Designing a minibinder against a P-loop hydrolase from Hexamita inflata

A protein surface that mixes exposed nonpolar side chains with charged ones poses a chemical problem. A binder must cover the nonpolar groups closely enough to displace water, while leaving each charge either solvated or suitably paired. The site considered here, formed mostly by helices of a P-loop containing nucleoside triphosphate hydrolase from Hexamita inflata, is such a surface.

The target sequence, which may be one domain of the protein, is: MRTQINLTIMGSQNSNKNVILQDFVQNYNLNAEPIQQFNILKIIKDIPIMFQINYIETNFEHIDTFKTVMSESNVVIICFDSSQQETVDKVQYYIPLLKMTKQQILIVDTSSSFQQQNVQFVLYVKELLEEFQIQTIEKQNIVEKIVEYNLK

The starting design, a minibinder of 68 residues, is: MEELIKRAEELLENPTKEGMPEIARIIRALAKAFMKIEEEGLETEETKKTKTNLGYGFMKYIYKVENQ

Predicted starting complex, target first:
């Protein structure tokens, strides 16, 4: 008997969402398909957990498929890179949506560097999350945090 | 709040880049309104369903615009 977590990874083109995928899958090849599915078994604190991951590369031609993917997911990870203003601007639309959907939505900063502009973008996103009472998840330990939230 | 929902539903039928600023304002206003309804203990199954359906619609809108 295995616990299963249905996970969607999404974000704008430049959000480096592959960085988050790497925490689950070590050896993978991304292709040009709009949705790519990965099934990965991991043992977390001696519990075998099956992750069924929908990796959304681009917007897809079939709107109903997108709705189906979102409705099947336990957790949706929305990625942004705080070093790139374009990804910050776009993610600000998703933050209020967390109060309007029933999935667990997590916001992750994929940036790898600290710059003065990064701090201001991070603070702006943080203010929005506090306004809507949403906690961020740090890029490190994301797998453990997702398990913690979903095993209660 | 009814007027915002009606306007949102009109915009959701035809996602455009030009409509993004208005969609963003509506999302933020509706999210706050639904938060207040929940905080006051007034949330019903009907308002939960409306909120969820709008949330999916807004997410779809944003994704379509992003890939234009």
């Amino acid at each position: 008997m295995r616990t299963q977590i249905n996970l969607t990874i999404m974000g704008s083109q430049n959000s480096n969402k592959n960085v988050i995928l790497q925490d689950f899958v070590q050896n993978y090849n991304l292709n040009a398909e709009p949705i790519q599915q990965f099934n990965i078994l991991k043992i977390i604190k001696d519990i075998p957990i099956m992750f069924q991951i929908n990796y959304i590369e681009t917007n897809f031609e079939h709107i109903d498929t997108f709705k189906t993917v979102m409705s099947e997911s336990n957790v949706v990870i929305i990625c942004f890179d705080s070093s790139q203003q374009e990804t910050v601007d776009k993610v600000q639309y998703y933050i209020p949506l967390l109060k309007m959907t029933k999935q667990q939505i997590l916001i992750v900063d994929t940036s790898s560097s600290f710059q003065q502009q990064n701090v201001q973008f991070v603070l702006y996103v943080k203010e929005l999350l506090e306004e809507f009472q949403i906690q961020t998840i740090e890029k490190q330990n994301i797998v453990e945090k997702i398990v913690e939230y979903n095993l209660k | 709040m009814e007027e915002l929902i009606k306007r949102a539903e009109e915009l959701l039928e035809n996602p455009t880049k030009e409509g993004m600023p208005e969609i963003a304002r509506i999302i933020r206003a509706l999210a706050k309104a639904f938060m207040k309804i929940e905080e006051e203990g007034l949330e019903t199954e009907e308002t939960k369903k409306t909120k969820t359906n709008l949330g999916y619609g807004f997410m779809k809108y944003i994704y379509k615009v992003e890939n234009q």

All structures and binding outcomes here come from a structure prediction model, not from measurement.

The binder's second and third helices lie across the target's Y93, P96, L97 and M100, reaching its E131 and F132 on one side and its F66 and M70 on the other. Each trial makes several substitutions in the parent, the best design so far, so an outcome belongs to the whole set.

Trial 1 makes A24H and K51R, and by the model the variant is about as likely to bind as the parent, which is kept. In the second helix, H24 adds a hydrogen bond to the target's Y93, which alanine only rests against. In the third, R51 keeps lysine's contact with the target's M100, bonds to its backbone and reaches K102. Nonpolar contacts are lost elsewhere, perhaps offsetting the new bonds.

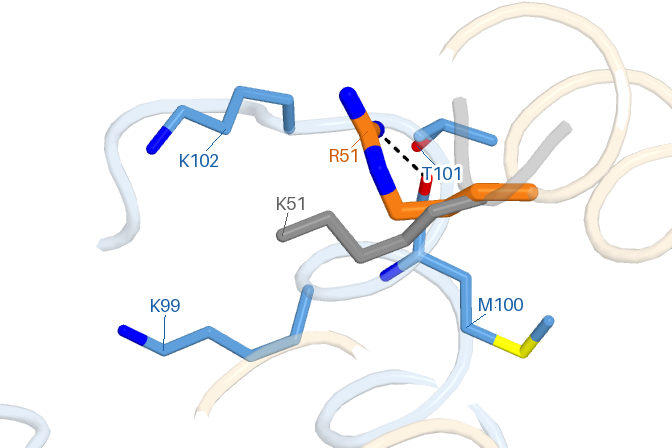
K51R beside the target's M100 and K102, with the old side chain gray, the new one orange and target residues blue. The close-ups each come from a single predicted structure, whose polar contacts are dashed; the discussion ignores those that don't recur across predictions.

Trial 2 combines R28Q with N67F and is less likely to bind, by the model. The binder's R28, in the second helix, forms a salt bridge with the target's E131 and lies against F132. Neutral glutamine gives up both and touches P96 instead, a plausible cost. Near the binder's C-terminus, F67 only grazes the target's T58 and N59, against which asparagine packs.

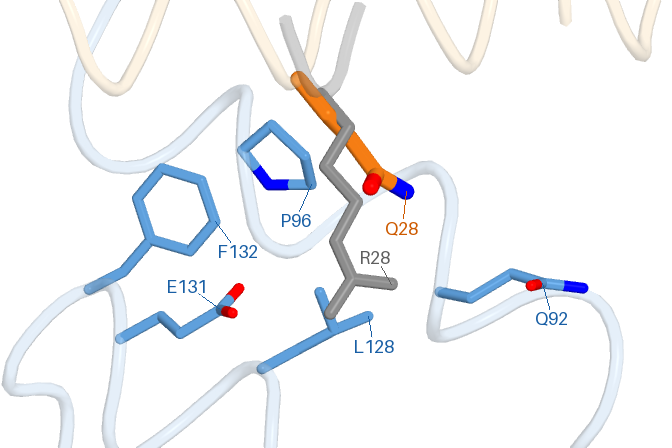
R28Q with the target's P96, E131 and F132.

With M20F, M35Y and K64V, trial 3 is far less likely to bind in the prediction, and no reliable placement emerges. In the parent, M20 touches the target's Y93, M35 fits against its K99 and F132, and K64 has no steady partner. A rigid ring may fit poorly where flexible M35 sits, but without a dependable structure this is conjecture.

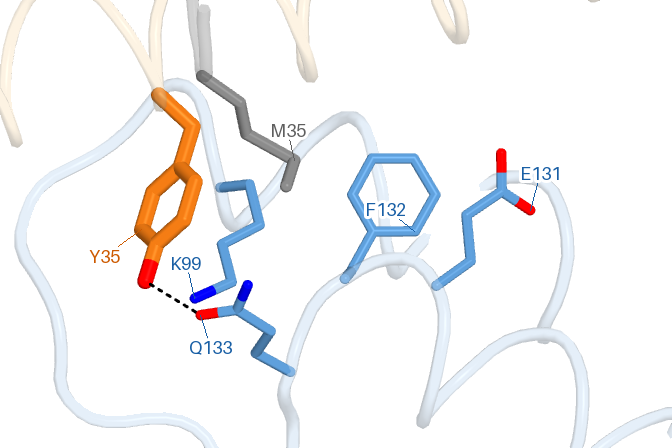
M35Y with the target's K99, F132 and Q133.

Trial 4 introduces F34Y, E39Y and Y63N. The model finds it more likely to bind, and it becomes the parent. The binder's Y34 stays on the target's M100, and Y39 has no steady contact. In the third helix, Y63 lies against the target's M10, F66 and Y94 and bonds to the G11 backbone, whereas the smaller N63 touches the target's F60. The binder's M59 also reaches that ring, and its E66 gains a hydrogen bond to the target's Y93. Removing bulk may let this helix settle differently.

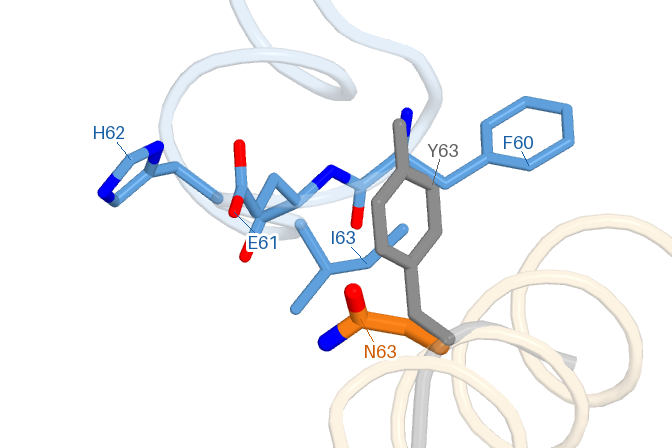
Y63N near the target's F60 and I63, with the old binder laid onto the new pose.

R28Y and N63H make up trial 5, which the model considers much less likely to bind. Tyrosine at 28 contacts the target's F132 and hydrogen bonds to E131, but cannot supply a charge pair. Histidine at 63 leaves the target's F60 for T58 and N59, and the binder's I27 loses the target's P96 and L97. The new hydrogen bonds seem a poor exchange for these losses.

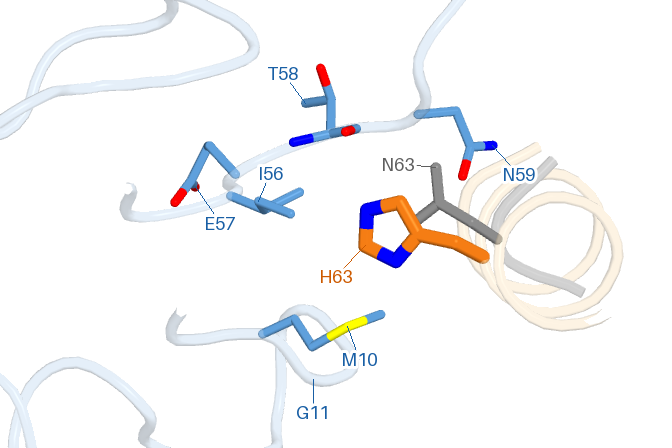
N63H near the target's T58 and N59, with the old binder laid onto the new pose.

Trial 6 tests I27V, A31L and N67H. Its predicted chance of binding falls sharply, and the model cannot place it with confidence. The parent's I27 covers the target's P96 and L97, while A31, one helical turn along, sits against P96, M100 and F132. Valine may leave a gap and leucine may crowd the helices apart. The parent's N67 has no steady contact to lose.

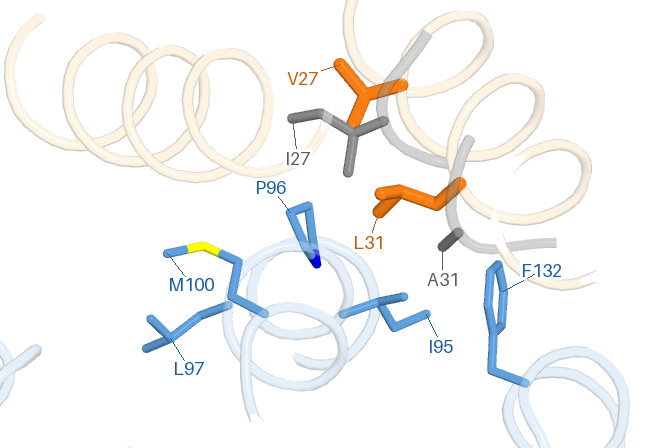
A31L and I27V with the target's P96, L97, M100 and F132.

In trial 7, I27F, R28W and E66K leave the binder far less likely to bind, by the model, with no trustworthy pose. Large rings replace the isoleucine on the target's P96 and L97 and the arginine paired with its E131. Lysine replaces the glutamate bonded to the target's Y93. Crowding and the altered charges are both plausible causes.

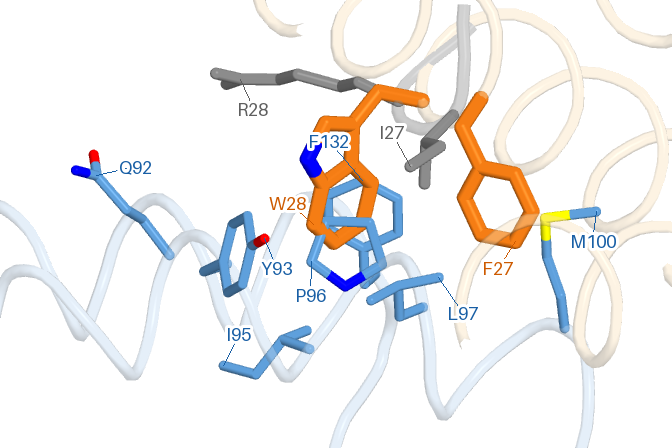
R28W and I27F near the target's Y93, P96 and F132, with the variant laid onto the earlier design's pose.

Trial 8 makes M20F, E38Q and K51M, is predicted to be more likely to bind, and takes over as parent. The binder's F20 packs against the target's Y93, which methionine now only brushes, and Q38 exchanges glutamate's faint contact with the target's Q103 for one with K102. The binder's M51 keeps lysine's contact with the target's M100 without bringing a charge, which may suit that nonpolar neighbor. Since M20F also appears in trial 3, it is evidently not harmful in every setting.

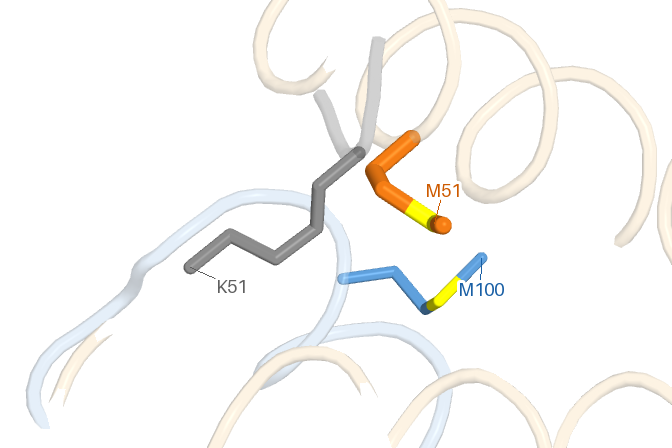
K51M beside the target's M100.

For trial 9 the substitutions are I27E, Y34F and L54V, and the model rates binding much less likely, finding no convincing complex. All three parent residues touch the target's M100, with I27 also on P96 and Y34 on K102. Phenylalanine at 34 is already present in the starting design, so suspicion falls more on placing a carboxylate against nonpolar groups, or on shortening the binder's L54.

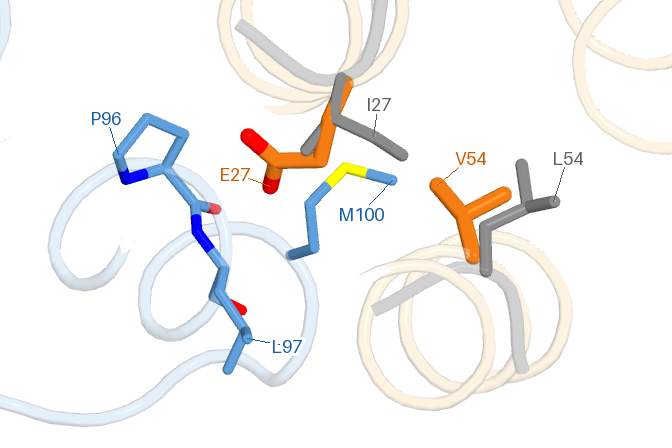
I27E and L54V near the target's P96, L97 and M100, with the variant laid onto the earlier design's pose.

Trial 10 pairs F58L with E66L, both in the third helix, and is far less likely to bind according to the model. The binder's F58 spans the target's Y93 and L97, whereas leucine touches L97 and M100. The binder's E66 forms a salt bridge with the target's K90 and a hydrogen bond with N59. Leucine there packs against K90 and Y93 but can form neither bond, which suggests that packing does not replace a polar partner here.

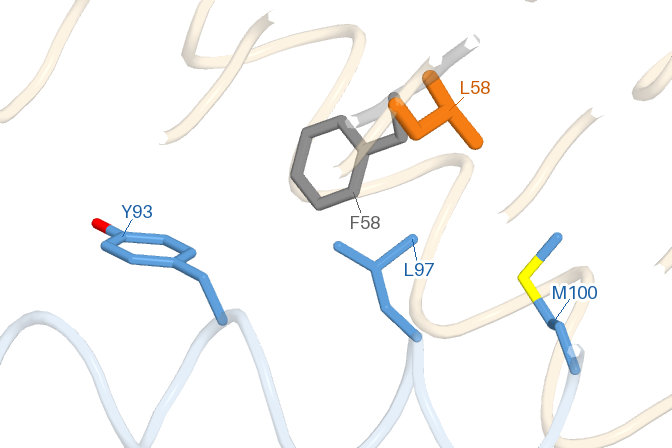
F58L with the target's Y93, L97 and M100.

K32R and M35E, in trial 11, greatly lower the modelled likelihood of binding and leave the pose unresolved. The parent's K32 pairs with the target's E131 and lies on F132, and its M35 contacts K99, F132 and Q133. Arginine preserves the charge, so glutamate is the stronger suspect, since it brings a negative charge to a position beside an aromatic ring.

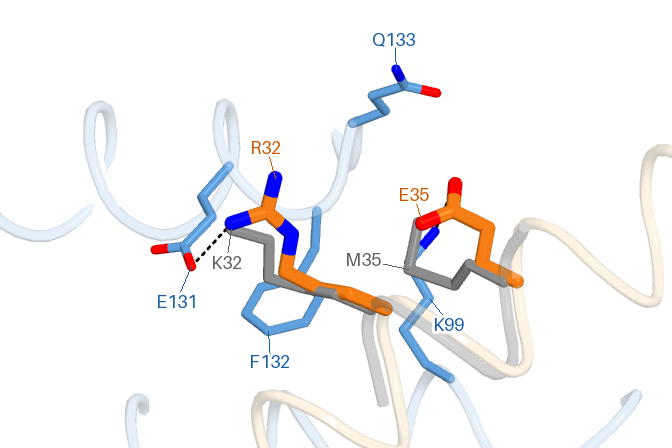
M35E and K32R with the target's K99, E131 and F132.

Trial 12 carries R28I, K48Q and E66D. By the model, it is much less likely to bind. Isoleucine at 28 retains the target's P96 but loses F132 and the E131 salt bridge. Glutamine at 48, in the third helix, removes a positive charge beside the target's K102. Aspartate at 66 keeps the bridge to the target's K90 but loses the bond to N59. Losing arginine is the likeliest cost, in line with trials 2, 5 and 7.

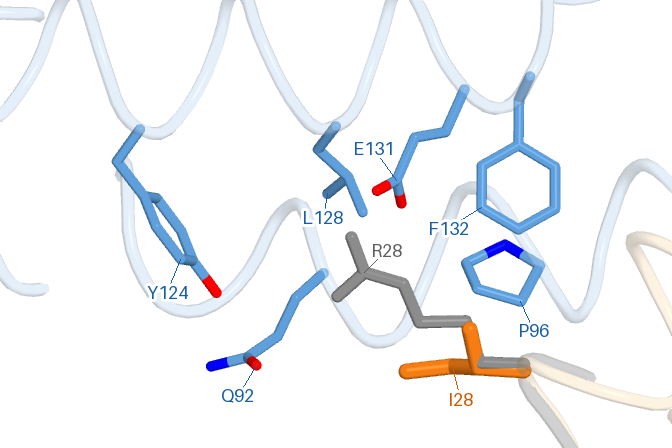
R28I with the target's P96, E131 and F132.

Trial 13 applies R28E and A31S, and binding becomes far less likely in the model, which settles on no pose. Glutamate replaces the arginine paired with the target's E131, so attraction probably turns to repulsion. Serine adds a hydroxyl where alanine meets the target's P96 and M100, a place likely to offer it little hydrogen bonding.

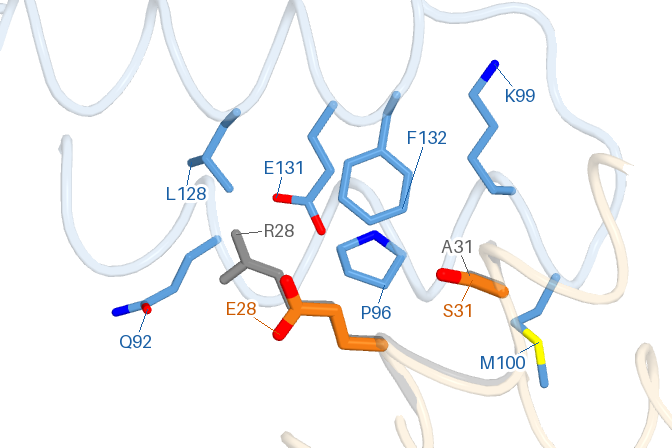
R28E and A31S near the target's P96, M100 and E131, with the variant laid onto the earlier design's pose.

The model judges Y34A with G55Y, trial 14, much less likely to bind and gives no dependable arrangement. Alanine removes the ring that covers the target's M100 and K102. The binder's G55, in the third helix, only skims the target's L97, M100 and T101, but that may reflect a close approach with no room for tyrosine.

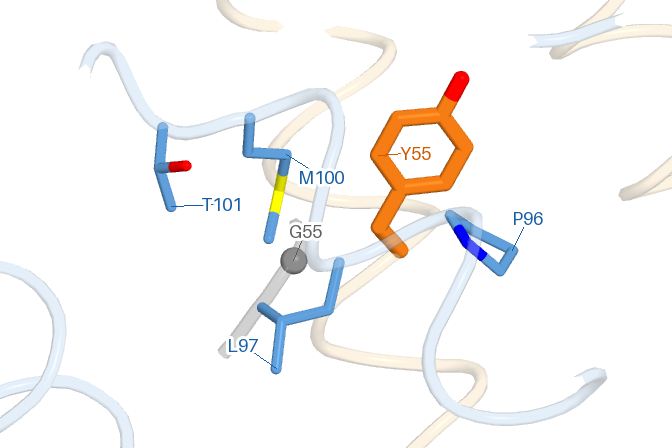
G55Y with the target's L97, M100 and T101.

Trial 15 makes F20L and K48E. This variant is more likely to bind, by the model, and becomes the parent. The binder's L20 keeps the contact with the target's Y93, so a ring seems unnecessary there. At 48, lysine holds a like charge near the target's K102, whereas glutamate forms a salt bridge with it. Turning repulsion into attraction is a reasonable explanation, though the binder's Y56 and I62 also gain contacts with the target's M70 and Y93, respectively.

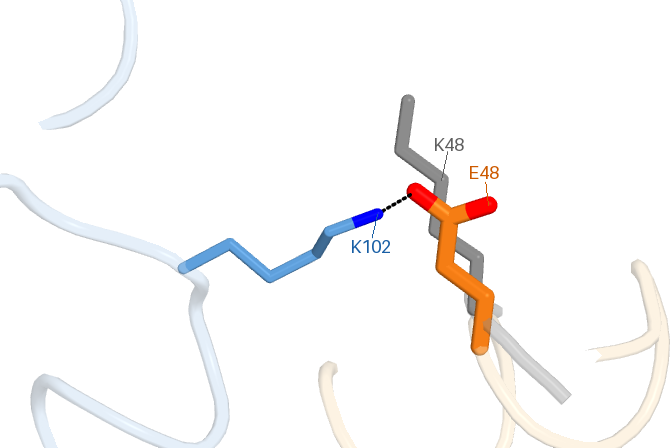
K48E beside the target's K102.

In trial 16, E43Q and Y56E make predicted binding far less likely. The binder's E43, in a loop, also forms a salt bridge with the target's K102, which glutamine scarcely reaches. The binder's Y56, in the third helix, spreads over the target's F66, K67, M70 and T101, while glutamate retains only K67. A lost charge pair and an uncovered nonpolar patch could each contribute.

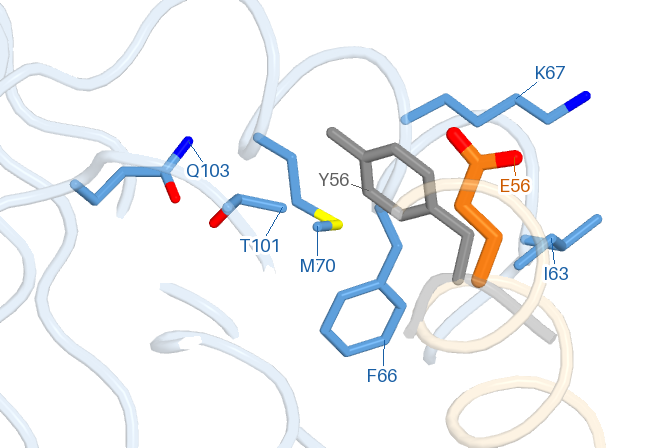
Y56E with the target's F66, K67, M70 and T101.

Trial 17 returns to I27V and A31L, now without N67H. The model again finds binding much less likely and offers no confident placement. Both parent residues sit against the target's P96 and M100. The pair is therefore damaging by itself, probably through poor fit, although the two substitutions remain unseparated.

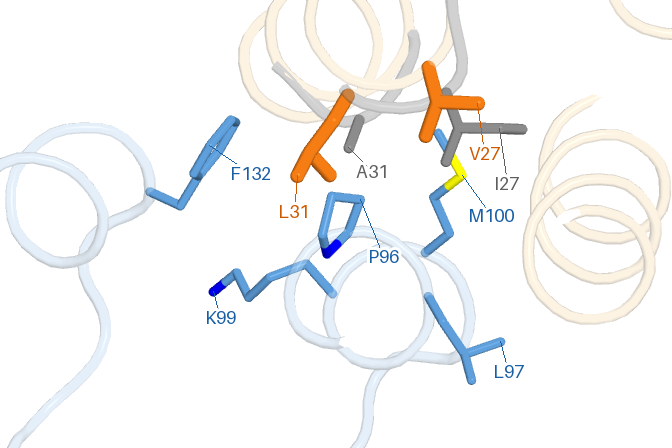
A31L and I27V with the target's P96, L97 and M100.

Trial 18 joins E48V, T52D and F58K, all in the third helix, and is far less likely to bind by the model, which cannot position it reliably. Valine removes a salt bridge to the target's K102. Aspartate adds charge where threonine grazes the target's M100 and T101, and lysine replaces the ring on its Y93 and L97. Each change could plausibly hurt.

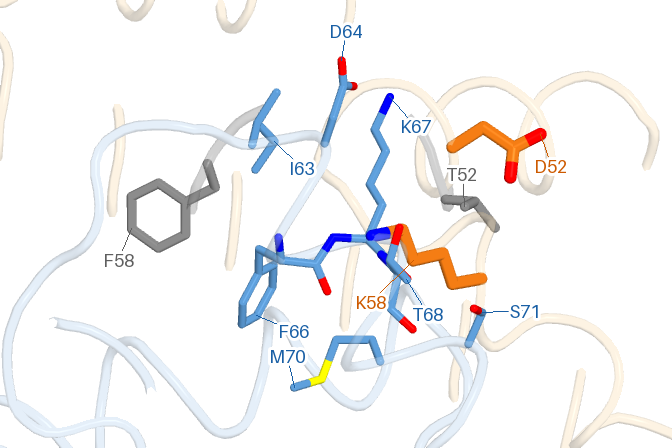
F58K and T52D with the target's F66, K67 and M70, the variant laid onto the earlier design's pose.

With L20M, I27E and E48P, trial 19 is predicted to be much less likely to bind. Methionine at 20 still touches the target's Y93. Glutamate at 27 keeps the target's P96 and bonds to the L97 backbone but loses M100, and one hydrogen bond probably cannot repay the cost of taking its charge out of water. Proline at 48 gives up the salt bridge to the target's K102 and may disturb the helix.

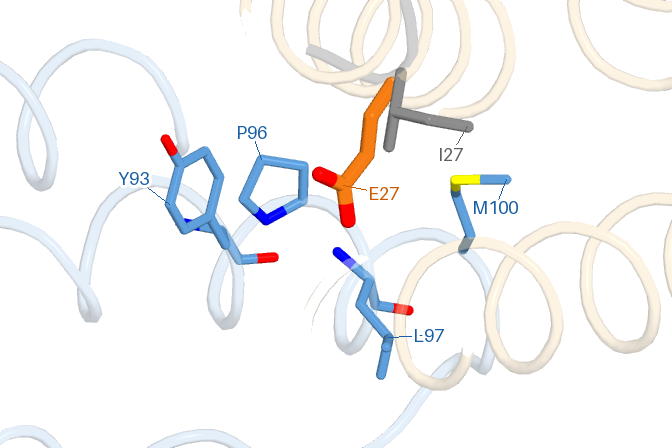
I27E with the target's P96, L97 and M100.

The best design is the parent from trial 15, which the model finds far more likely to bind than the start, with a confidently predicted interface. It carries M20L, F34Y, E38Q, E39Y, K48E, K51M and Y63N.

Its sequence is: MEELIKRAEELLENPTKEGLPEIARIIRALAKAYMKIQYEGLETEETEKTMTNLGYGFMKYINKVENQ

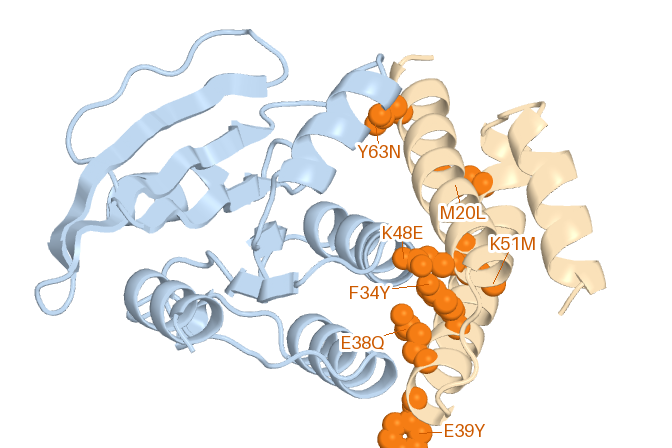
The final complex, with the target pale blue, the binder pale orange and side chains that differ from the start as orange spheres.

The predictions favor a closely fitted nonpolar center over the target's Y93, P96, L97 and M100. The binder supplies this with I27, a small A31, a ring at 58 and the surrounding L20, Y34, M51 and L54, with glycine at 55. Its M35 covers the target's F132, and its Y56 and M59 cover the patch around the target's F66. At binder position 63, the predictions lean toward a small polar residue beside the target's F60.

Around that center they favor complementary charges: the binder's R28 and K32 for the target's E131, its E43 and E48 for the target's K102, and its E66 for the target's K90. The changes to avoid appear to be replacing R28, resizing positions 27 and 31, adding bulk at 55, and putting charge at 27, 35, 56 or 58. Because every trial changes several residues, these preferences are inferences from computed patterns, and real binding remains untested.